# Shaping an antibody Fv against a CENP-V/GFA domain

The target, a CENP-V/GFA domain-containing protein from Gammaproteobacteria: MRYIGSCHCQKIKFACEFELKQPTICNCSYCTKRHTILHIVDEIKIYEGKKDLTSYTFNKMKGVHHFCKHCGIFIYSIPPEPIYPYAISLCTLDKCDWEHLPLFHFEGRSL

The starting Fv: VH: EVQLVESGGGLVQPGGSLRLSCAASGFFISYFIIHWVRQAPGKGLEWVAAISLSSGKTYYADSVKGRFTISADTSKNTAYLQMNSLRAEDTAVYYCSRLTPQTGQHVWGQGTLVTVSS VL: DIQMTQSPSSLSASVGDRVTITCRASQDIYEYLAWYQQKPGKAPKLLIYSADDLASGVPSRFSGSRSGTDFTLTISSLQPEDFATYYCQQNDDKPRTFGQGTKVEIK

The two are predicted to dock like this:
Amino acid sequence: MRYIGSCHCQKIKFACEFELKQPTICNCSYCTKRHTILHIVDEIKIYEGKKDLTSYTFNKMKGVHHFCKHCGIFIYSIPPEPIYPYAISLCTLDKCDWEHLPLFHFEGRSL
Amino acid sequence: EVQLVESGGGLVQPGGSLRLSCAASGFFISYFIIHWVRQAPGKGLEWVAAISLSSGKTYYADSVKGRFTISADTSKNTAYLQMNSLRAEDTAVYYCSRLTPQTGQHVWGQGTLVTVSS
Amino acid sequence: DIQMTQSPSSLSASVGDRVTITCRASQDIYEYLAWYQQKPGKAPKLLIYSADDLASGVPSRFSGSRSGTDFTLTISSLQPEDFATYYCQQNDDKPRTFGQGTKVEIK
């Protein structure tokens, strides 16, 4: 299914296409503070506001987390190892019914 | 190590069929879009087909629609290109690739030659 | 389908020259353009992704730029190993169309 998403201030708008299967929550030191629901996707298209994205890295520059520099909303991340290309925030997607699926709990603090 | 290895190329008569394989190692194809790209002798690169297992969608160039079918077997971590009703203009080296536009982590196989000739 | 018009089709240059290759997209593709180098008998090698991001291990003499739907690959000081054919590819939509290629010959 194709989904459209945006940040709170609407400066960033994006699309992705995937089958919603495994909403994921991570307990790493960053994710416990930002609190979002993640999903792996193979492609993300930013069609507005790419210049309004900024990034954060930690843990010796592993993984890159992209968020809106104006309103602070997390959009997507690129993992440090290329096991998958992107993880997106399901919370930013319009009409995405992830709340009716079981959450997968990823042990990110073991990293 | 991340690798893609194509196989299944060869000589075939017009109207014949071949199935190409693209075996992946070092990553799972279920998380990526896998592409087939071909290059006729002395010619440029032409995109042929793609499969997204995460969306369940397949995509084809107009030149191959209805004749070629892309598929995958996740248990073997392998993508396939079934080529039917082959024509002389399908003669090319066929590459499989993993393309991720924002990450710079593009992976190409070495290619497999398909020759369609009487 | 998105058409990619690449120019020139070929060029000859000397070691040390600045070389510029251009691609124009038939519609807005944002920054979703890659540049590849291909040597005879080899698979394409990624040089630039997202219009201006240098791929890992690629020498800094290679650079990319974007102005609207016009994209440029620049080699600031041509080296003997840069003899190759160069392709742009748009990555905004499927089919992922390529330019026709530019053969760079070293004098």

Binder residues are marked VH or VL and numbered sequentially along each chain; unmarked residues are the target's. The site includes a hydrophobic stretch from P82 to Y86, an acidic loop carrying D42 and E43, and a strand from K45 to Y47 leading to helical K50. E17 and F18 lie on another strand.

All structures and effects on binding here are computed by a prediction model, not measured. Each design is built on the current lead, initially the starting Fv, and compared with it.

## CDR-H1, CDR-H2 and CDR-L1

Design 1 makes the swaps VH Y31Q, VH I33N and VL Y30F. In silico, its affinity falls far below the current lead's. The original residues pack on I40 and Y84, D42 and E43, and K45 and Y47, respectively. The variant has no reliable modelled pose, so lost VH packing is only a possible cause.

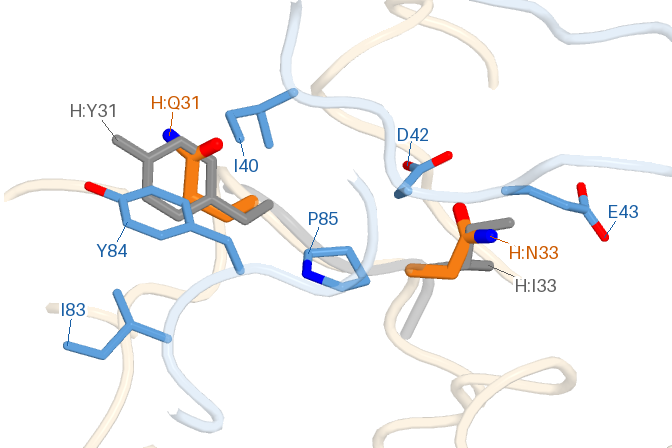
VH Y31Q and I33N near I40, D42, E43 and Y84, with old side chains gray, new ones orange and target residues blue. Each close-up shows one of several predicted models, with close polar atoms joined by dashes; a bond that most other predictions lack is treated as absent in the text.

Design 2, with VH Y31R, F32W and S54D, loses much of its predicted affinity. VH R31 keeps the tyrosine's packing partners, and VH W32 adds P82 packing and a hydrogen bond to the I83 backbone. But VH D54 replaces a hydrogen bond to D42 with a nearby like charge, which may outweigh those gains.

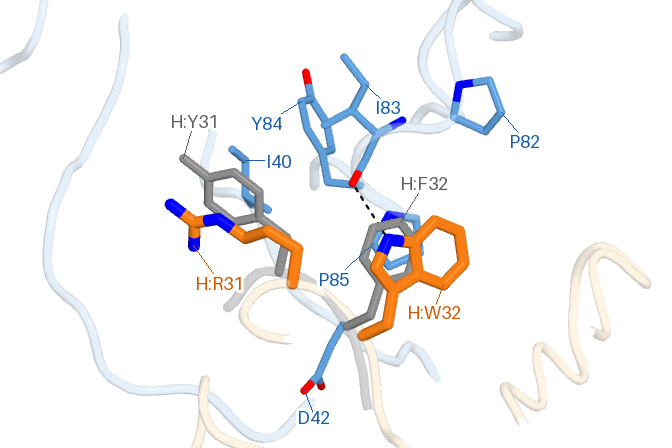
VH F32W and Y31R beside I40 and P82 through P85.

Design 3 pairs VH S55L with VL Y32F and ranks above the current lead for predicted binding. The leucine extends packing from E17 to F18. The phenylalanine gives up a hydrogen bond to the I46 backbone and packs along K45, I46 and Y47. Both plausibly bury more nonpolar surface, though neither is tested alone. This becomes the current lead.

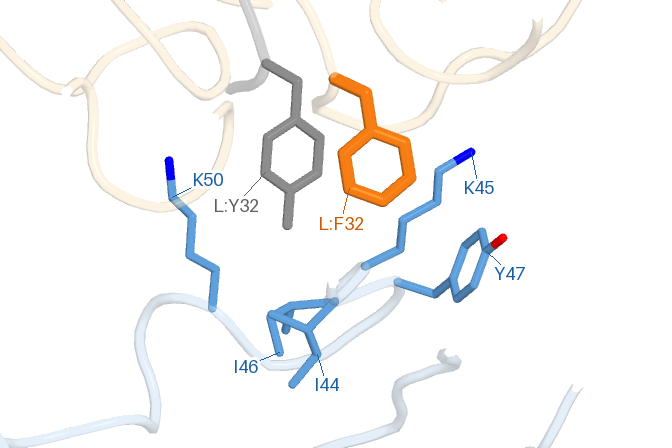
VL Y32F beside K45, I46 and Y47.

## Around the acidic loop

With VH I33R and P101D, design 4 is expected to bind about as strongly as the current lead. The arginine keeps the packing on D42 and E43 and adds salt bridges to both. VH D101 gains a backbone hydrogen bond to Y86 but puts negative charge near E43, and VL D92 loses its K45 salt bridge. These effects may cancel, and the lead stays.

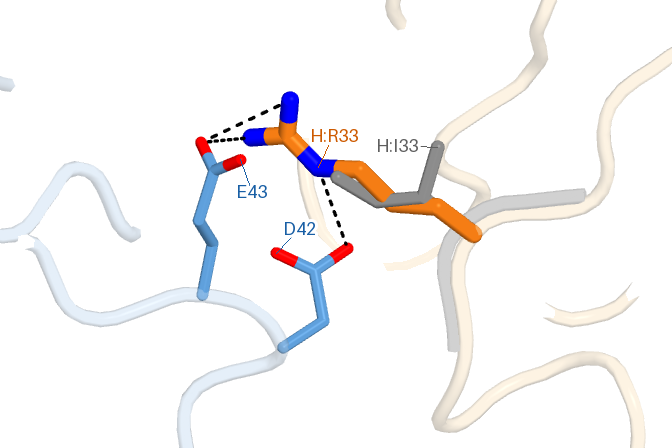
VH I33R beside D42 and E43.

Design 5 combines VH I33R with VL E31D, and its computed affinity is again on par. The arginine's salt bridges return, while the shorter VL aspartate barely reaches K50, which the glutamate packed against and paired with. One ionic interaction may simply be traded for another.

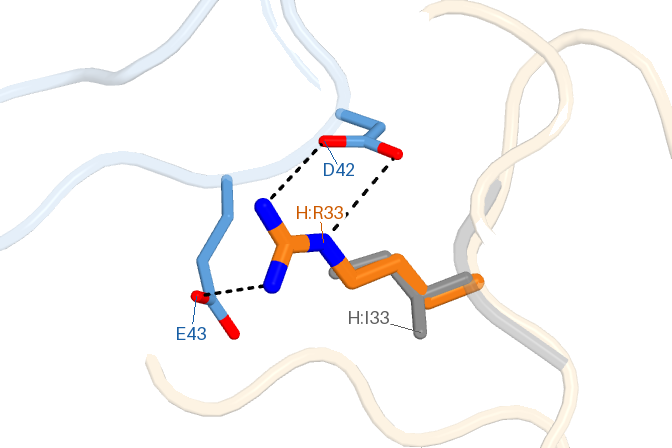
VH I33R with D42 and E43.

Design 6, carrying VH I33R, VH T103I and VL N91S, roughly keeps its predicted affinity. VH I103 packs on I78 and Y86 as threonine did, and VL S91, like the asparagine, only grazes K45. The arginine again bridges the acidic pair, but VL D92 loses its K45 salt bridge. None of these swaps is kept.

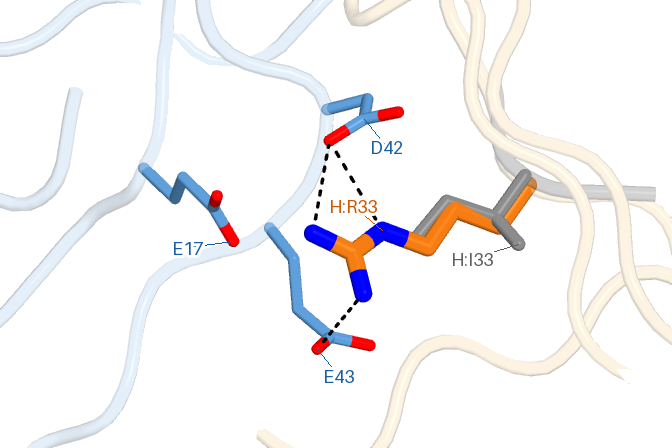
VH I33R with E17, D42 and E43.

## The D42 contact and the VL face

Design 7 introduces VH S54N, VH T100A and VL F32W, and ranks far lower for predicted binding. The asparagine loses serine's hydrogen bond to D42, and the alanine gives up faint contact with P85 and Y86. The tryptophan packs on K45 and I46 but misses Y47. VL salt bridges to K50 and K51 also go, leaving several possible causes.

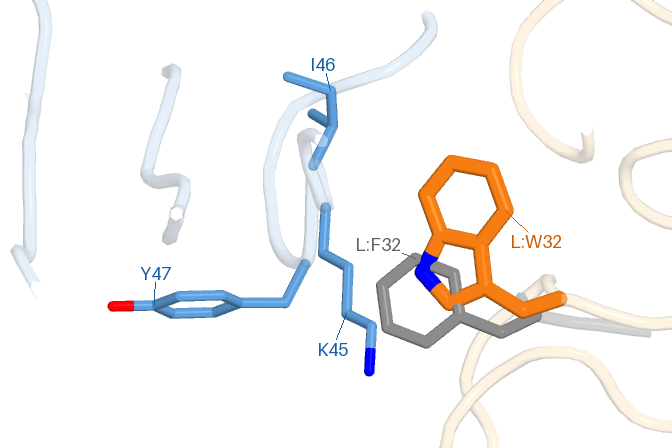
VL F32W beside K45, I46 and Y47.

With VH S52V and VL D52E, design 8 is expected to bind much less strongly. Valine has no hydroxyl to continue the hydrogen bond to D42. The VL glutamate keeps its charge but loses the aspartate's salt bridges to K50 and K51, suggesting that reach and geometry matter too.

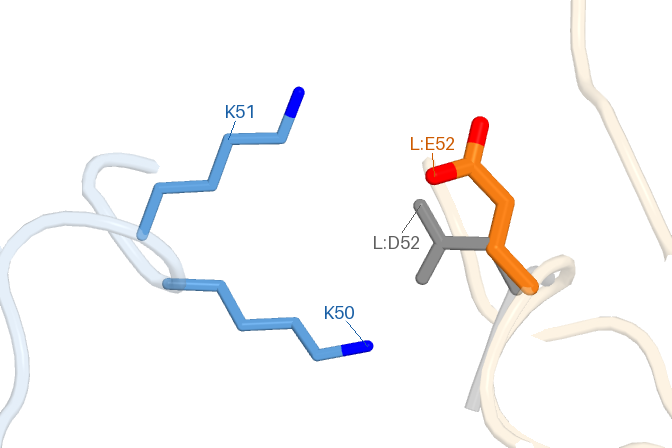
VL D52E near K50 and K51.

Design 9 joins VH I33R to VL F32W, and its modelled affinity declines. The arginine makes its usual salt bridges, the tryptophan again misses Y47, and VL D92 loses its K45 salt bridge. Since the arginine's other designs hold level, the larger ring is the likelier culprit.

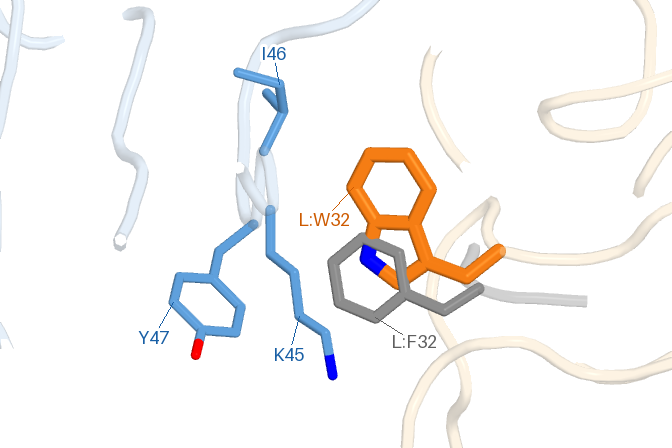
VL F32W against the K45 to Y47 strand.

## CDR-H3 and its neighbors

Design 10, with VH Q102F and VL D52Y, suffers a large predicted loss of affinity. The glutamine hydrogen-bonds to the I44 backbone and contacts Y86. Phenylalanine packs on I44, K45 and I46 instead, without those hydrogen bonds or Y86. The VL tyrosine loses the K50 and K51 salt bridges, so either swap could be responsible.

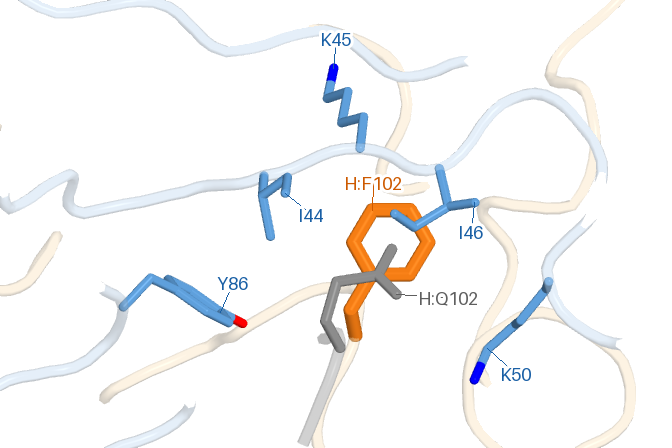
VH Q102F among I44, K45, I46 and Y86.

Design 11 makes the swaps VH S54R and T100W and ranks lower for predicted binding. Despite its complementary charge, the arginine packs on I40 rather than taking over the hydrogen bond to D42. The tryptophan gains packing on Y86 while VH Q102 loses it, perhaps through crowding.

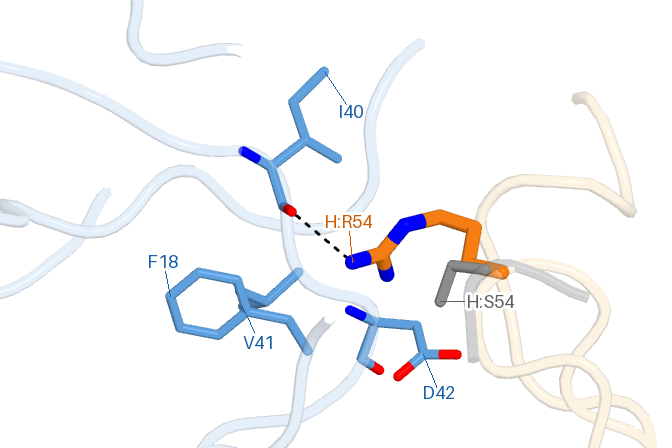
VH S54R near F18, I40 and D42.

With VH P101L, VH Q102L and VL Y30M, design 12 is expected to bind less strongly. VH L101 adds packing on E43 and K45, VH L102 packs on I44, I46, Y76 and Y86, and VL M30 keeps the tyrosine's Y47 contact. That broader packing apparently cannot repay the glutamine's lost hydrogen bond to I44 and a lost salt bridge between VL E31 and K50.

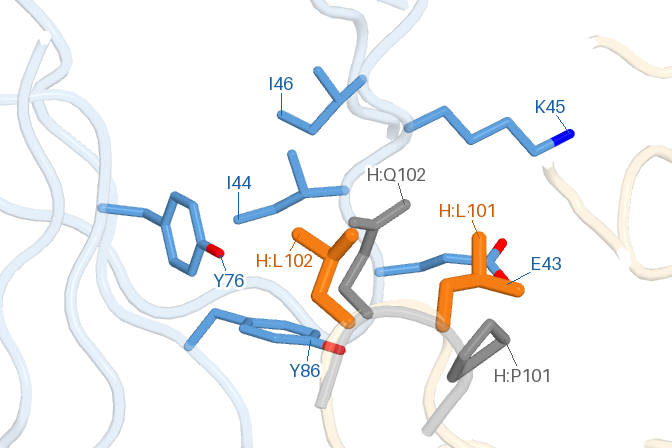
VH Q102L and P101L among E43 through I46, Y76 and Y86.

Design 13 combines VH T100L, VL N91S and VL R96Y, and its computed affinity improves. Leucine packs on P85 and Y86, which threonine only brushed, and VL S91 gains a backbone hydrogen bond to K45. VL Y96 trades the arginine's E43 salt bridge for a hydrogen bond and removes a positive charge near K45. Better packing and less repulsion may together outweigh that trade and the loss of VL D92's salt bridge to K45. All three swaps enter the current lead.

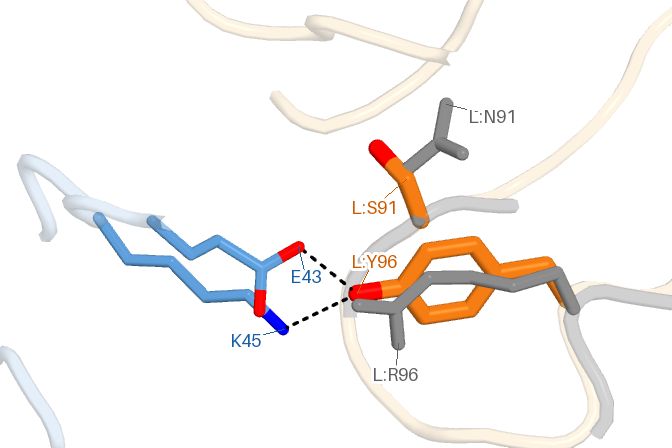
VL R96Y and N91S beside E43 and K45.

Design 14, with VH I33R, VH P101D and VL K94Y, about keeps its predicted affinity. The arginine bridges D42 and E43, and the aspartate pairs with K45, though it sits near the like-charged E43. The VL tyrosine forfeits the lysine's salt bridge to E43. The rearranged charges seem to balance, and the lead stays.

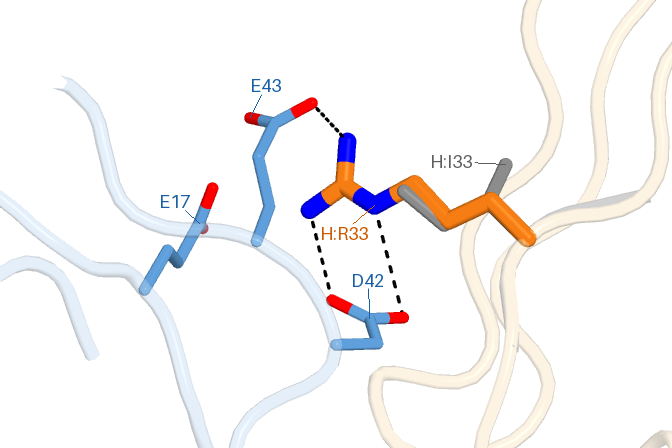
VH I33R near E17, D42 and E43.

## From P85 and Y86 to the K50 edge

Design 15 carries VH L100E, VL Y30W and VL S50E, and ranks below the current lead for predicted binding. VH E100 replaces packing on P85 and Y86 with a hydrogen bond to Y86, probably a poor exchange on this nonpolar surface. VL W30 still packs on Y47. VL E50 keeps the backbone hydrogen bond to target K50 but loses the serine's side-chain bond and forms no salt bridge.

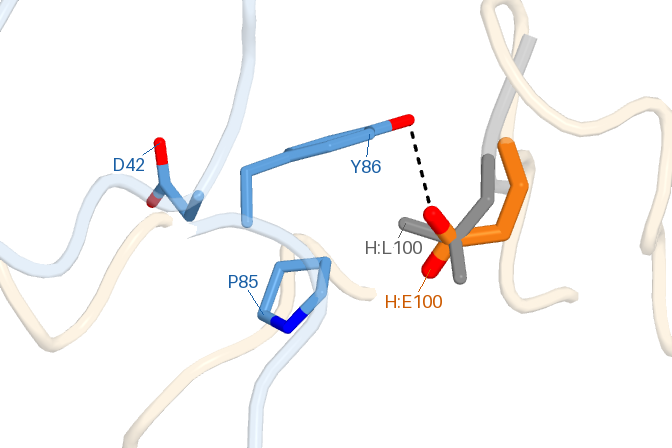
VH L100E near P85 and Y86.

With VH P101D and T103I, design 16 is expected to bind about as strongly. The aspartate gains a K45 salt bridge and a backbone hydrogen bond to Y86, and the isoleucine adds P85 to its packing. Repulsion from E43 and VL D92's lost backbone bond to K45 may offset this. Neither swap is kept.

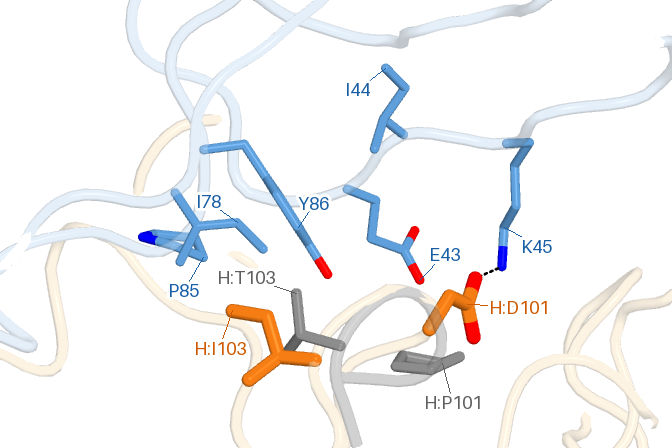
VH T103I and P101D with E43, K45, I78, P85 and Y86.

Design 17 pairs VH L100I with VL S50K, and its modelled affinity declines. Isoleucine packs on P85 and Y86 just as leucine does, so these contacts do not explain the drop. The VL lysine loses serine's side-chain hydrogen bond and lies against target K50, a plausibly unfavorable pairing of charges.

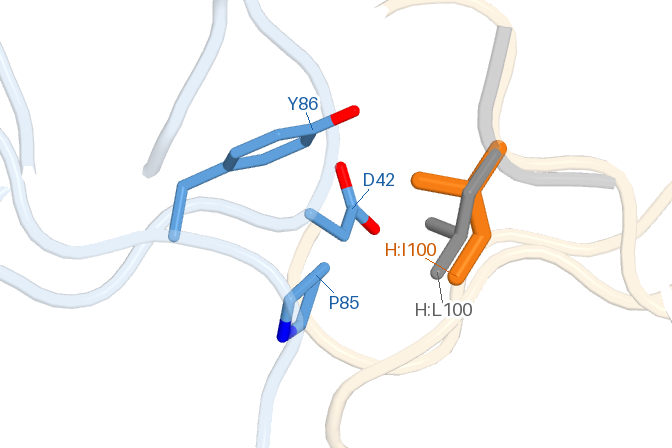
VH L100I beside P85 and Y86.

Design 18, with VL Y30F and F32W, loses predicted affinity. VL F30 preserves the packing on Y47, whereas VL W32 once more loses it, and VH F32 slips off P82. The recurring pattern points toward the tryptophan, although it is never tested alone.

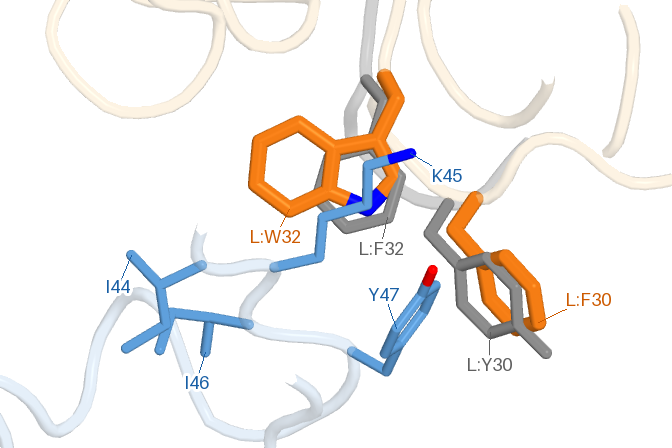
VL F32W and Y30F along I44 through Y47.

## The assembled interface

Design 13 is the best overall, carrying VH S55L and T100L with VL Y32F, N91S and R96Y. Its interface is modelled with confidence, and its predicted binding is far better than the starting Fv's.

Its sequence: VH: EVQLVESGGGLVQPGGSLRLSCAASGFFISYFIIHWVRQAPGKGLEWVAAISLSLGKTYYADSVKGRFTISADTSKNTAYLQMNSLRAEDTAVYYCSRLLPQTGQHVWGQGTLVTVSS VL: DIQMTQSPSSLSASVGDRVTITCRASQDIYEFLAWYQQKPGKAPKLLIYSADDLASGVPSRFSGSRSGTDFTLTISSLQPEDFATYYCQQSDDKPYTFGQGTKVEIK

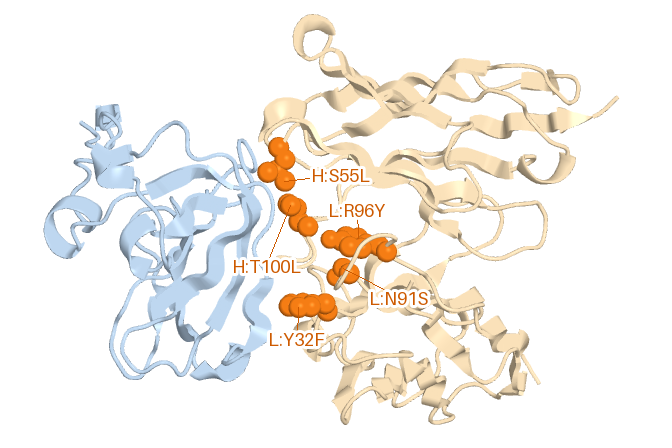
The final complex, with the target pale blue, the binder pale orange and side chains that differ from the start as orange spheres.

## What this target wants

The predictions favor nonpolar packing on both sides of a polar center. Aromatic VH F28, Y31 and F32 cover P82 through P85, VH L100 rests on P85 and Y86, and VH L55 reaches F18. VL Y30 meets Y47, and phenylalanine at VL 32 appears to suit the K45 to Y47 strand better than tryptophan.

At the center, they favor small hydroxyl side chains at VH 52 and 54 for D42, glutamine at VH 102 between I44 and Y86, and VL K94 and Y96 for E43. The K50 edge is served by VL S50 and acidic VL E31, D52 and D53.

Avoid replacing those VH serines, VH Q102 or VL D52, and avoid enlarging VL F32: every design that does so has lower predicted affinity, though always alongside other swaps. Extra salt bridges from VH 33 or 101 bring no net predicted gain in the combinations tried, so charge complementarity alone is a poor guide here.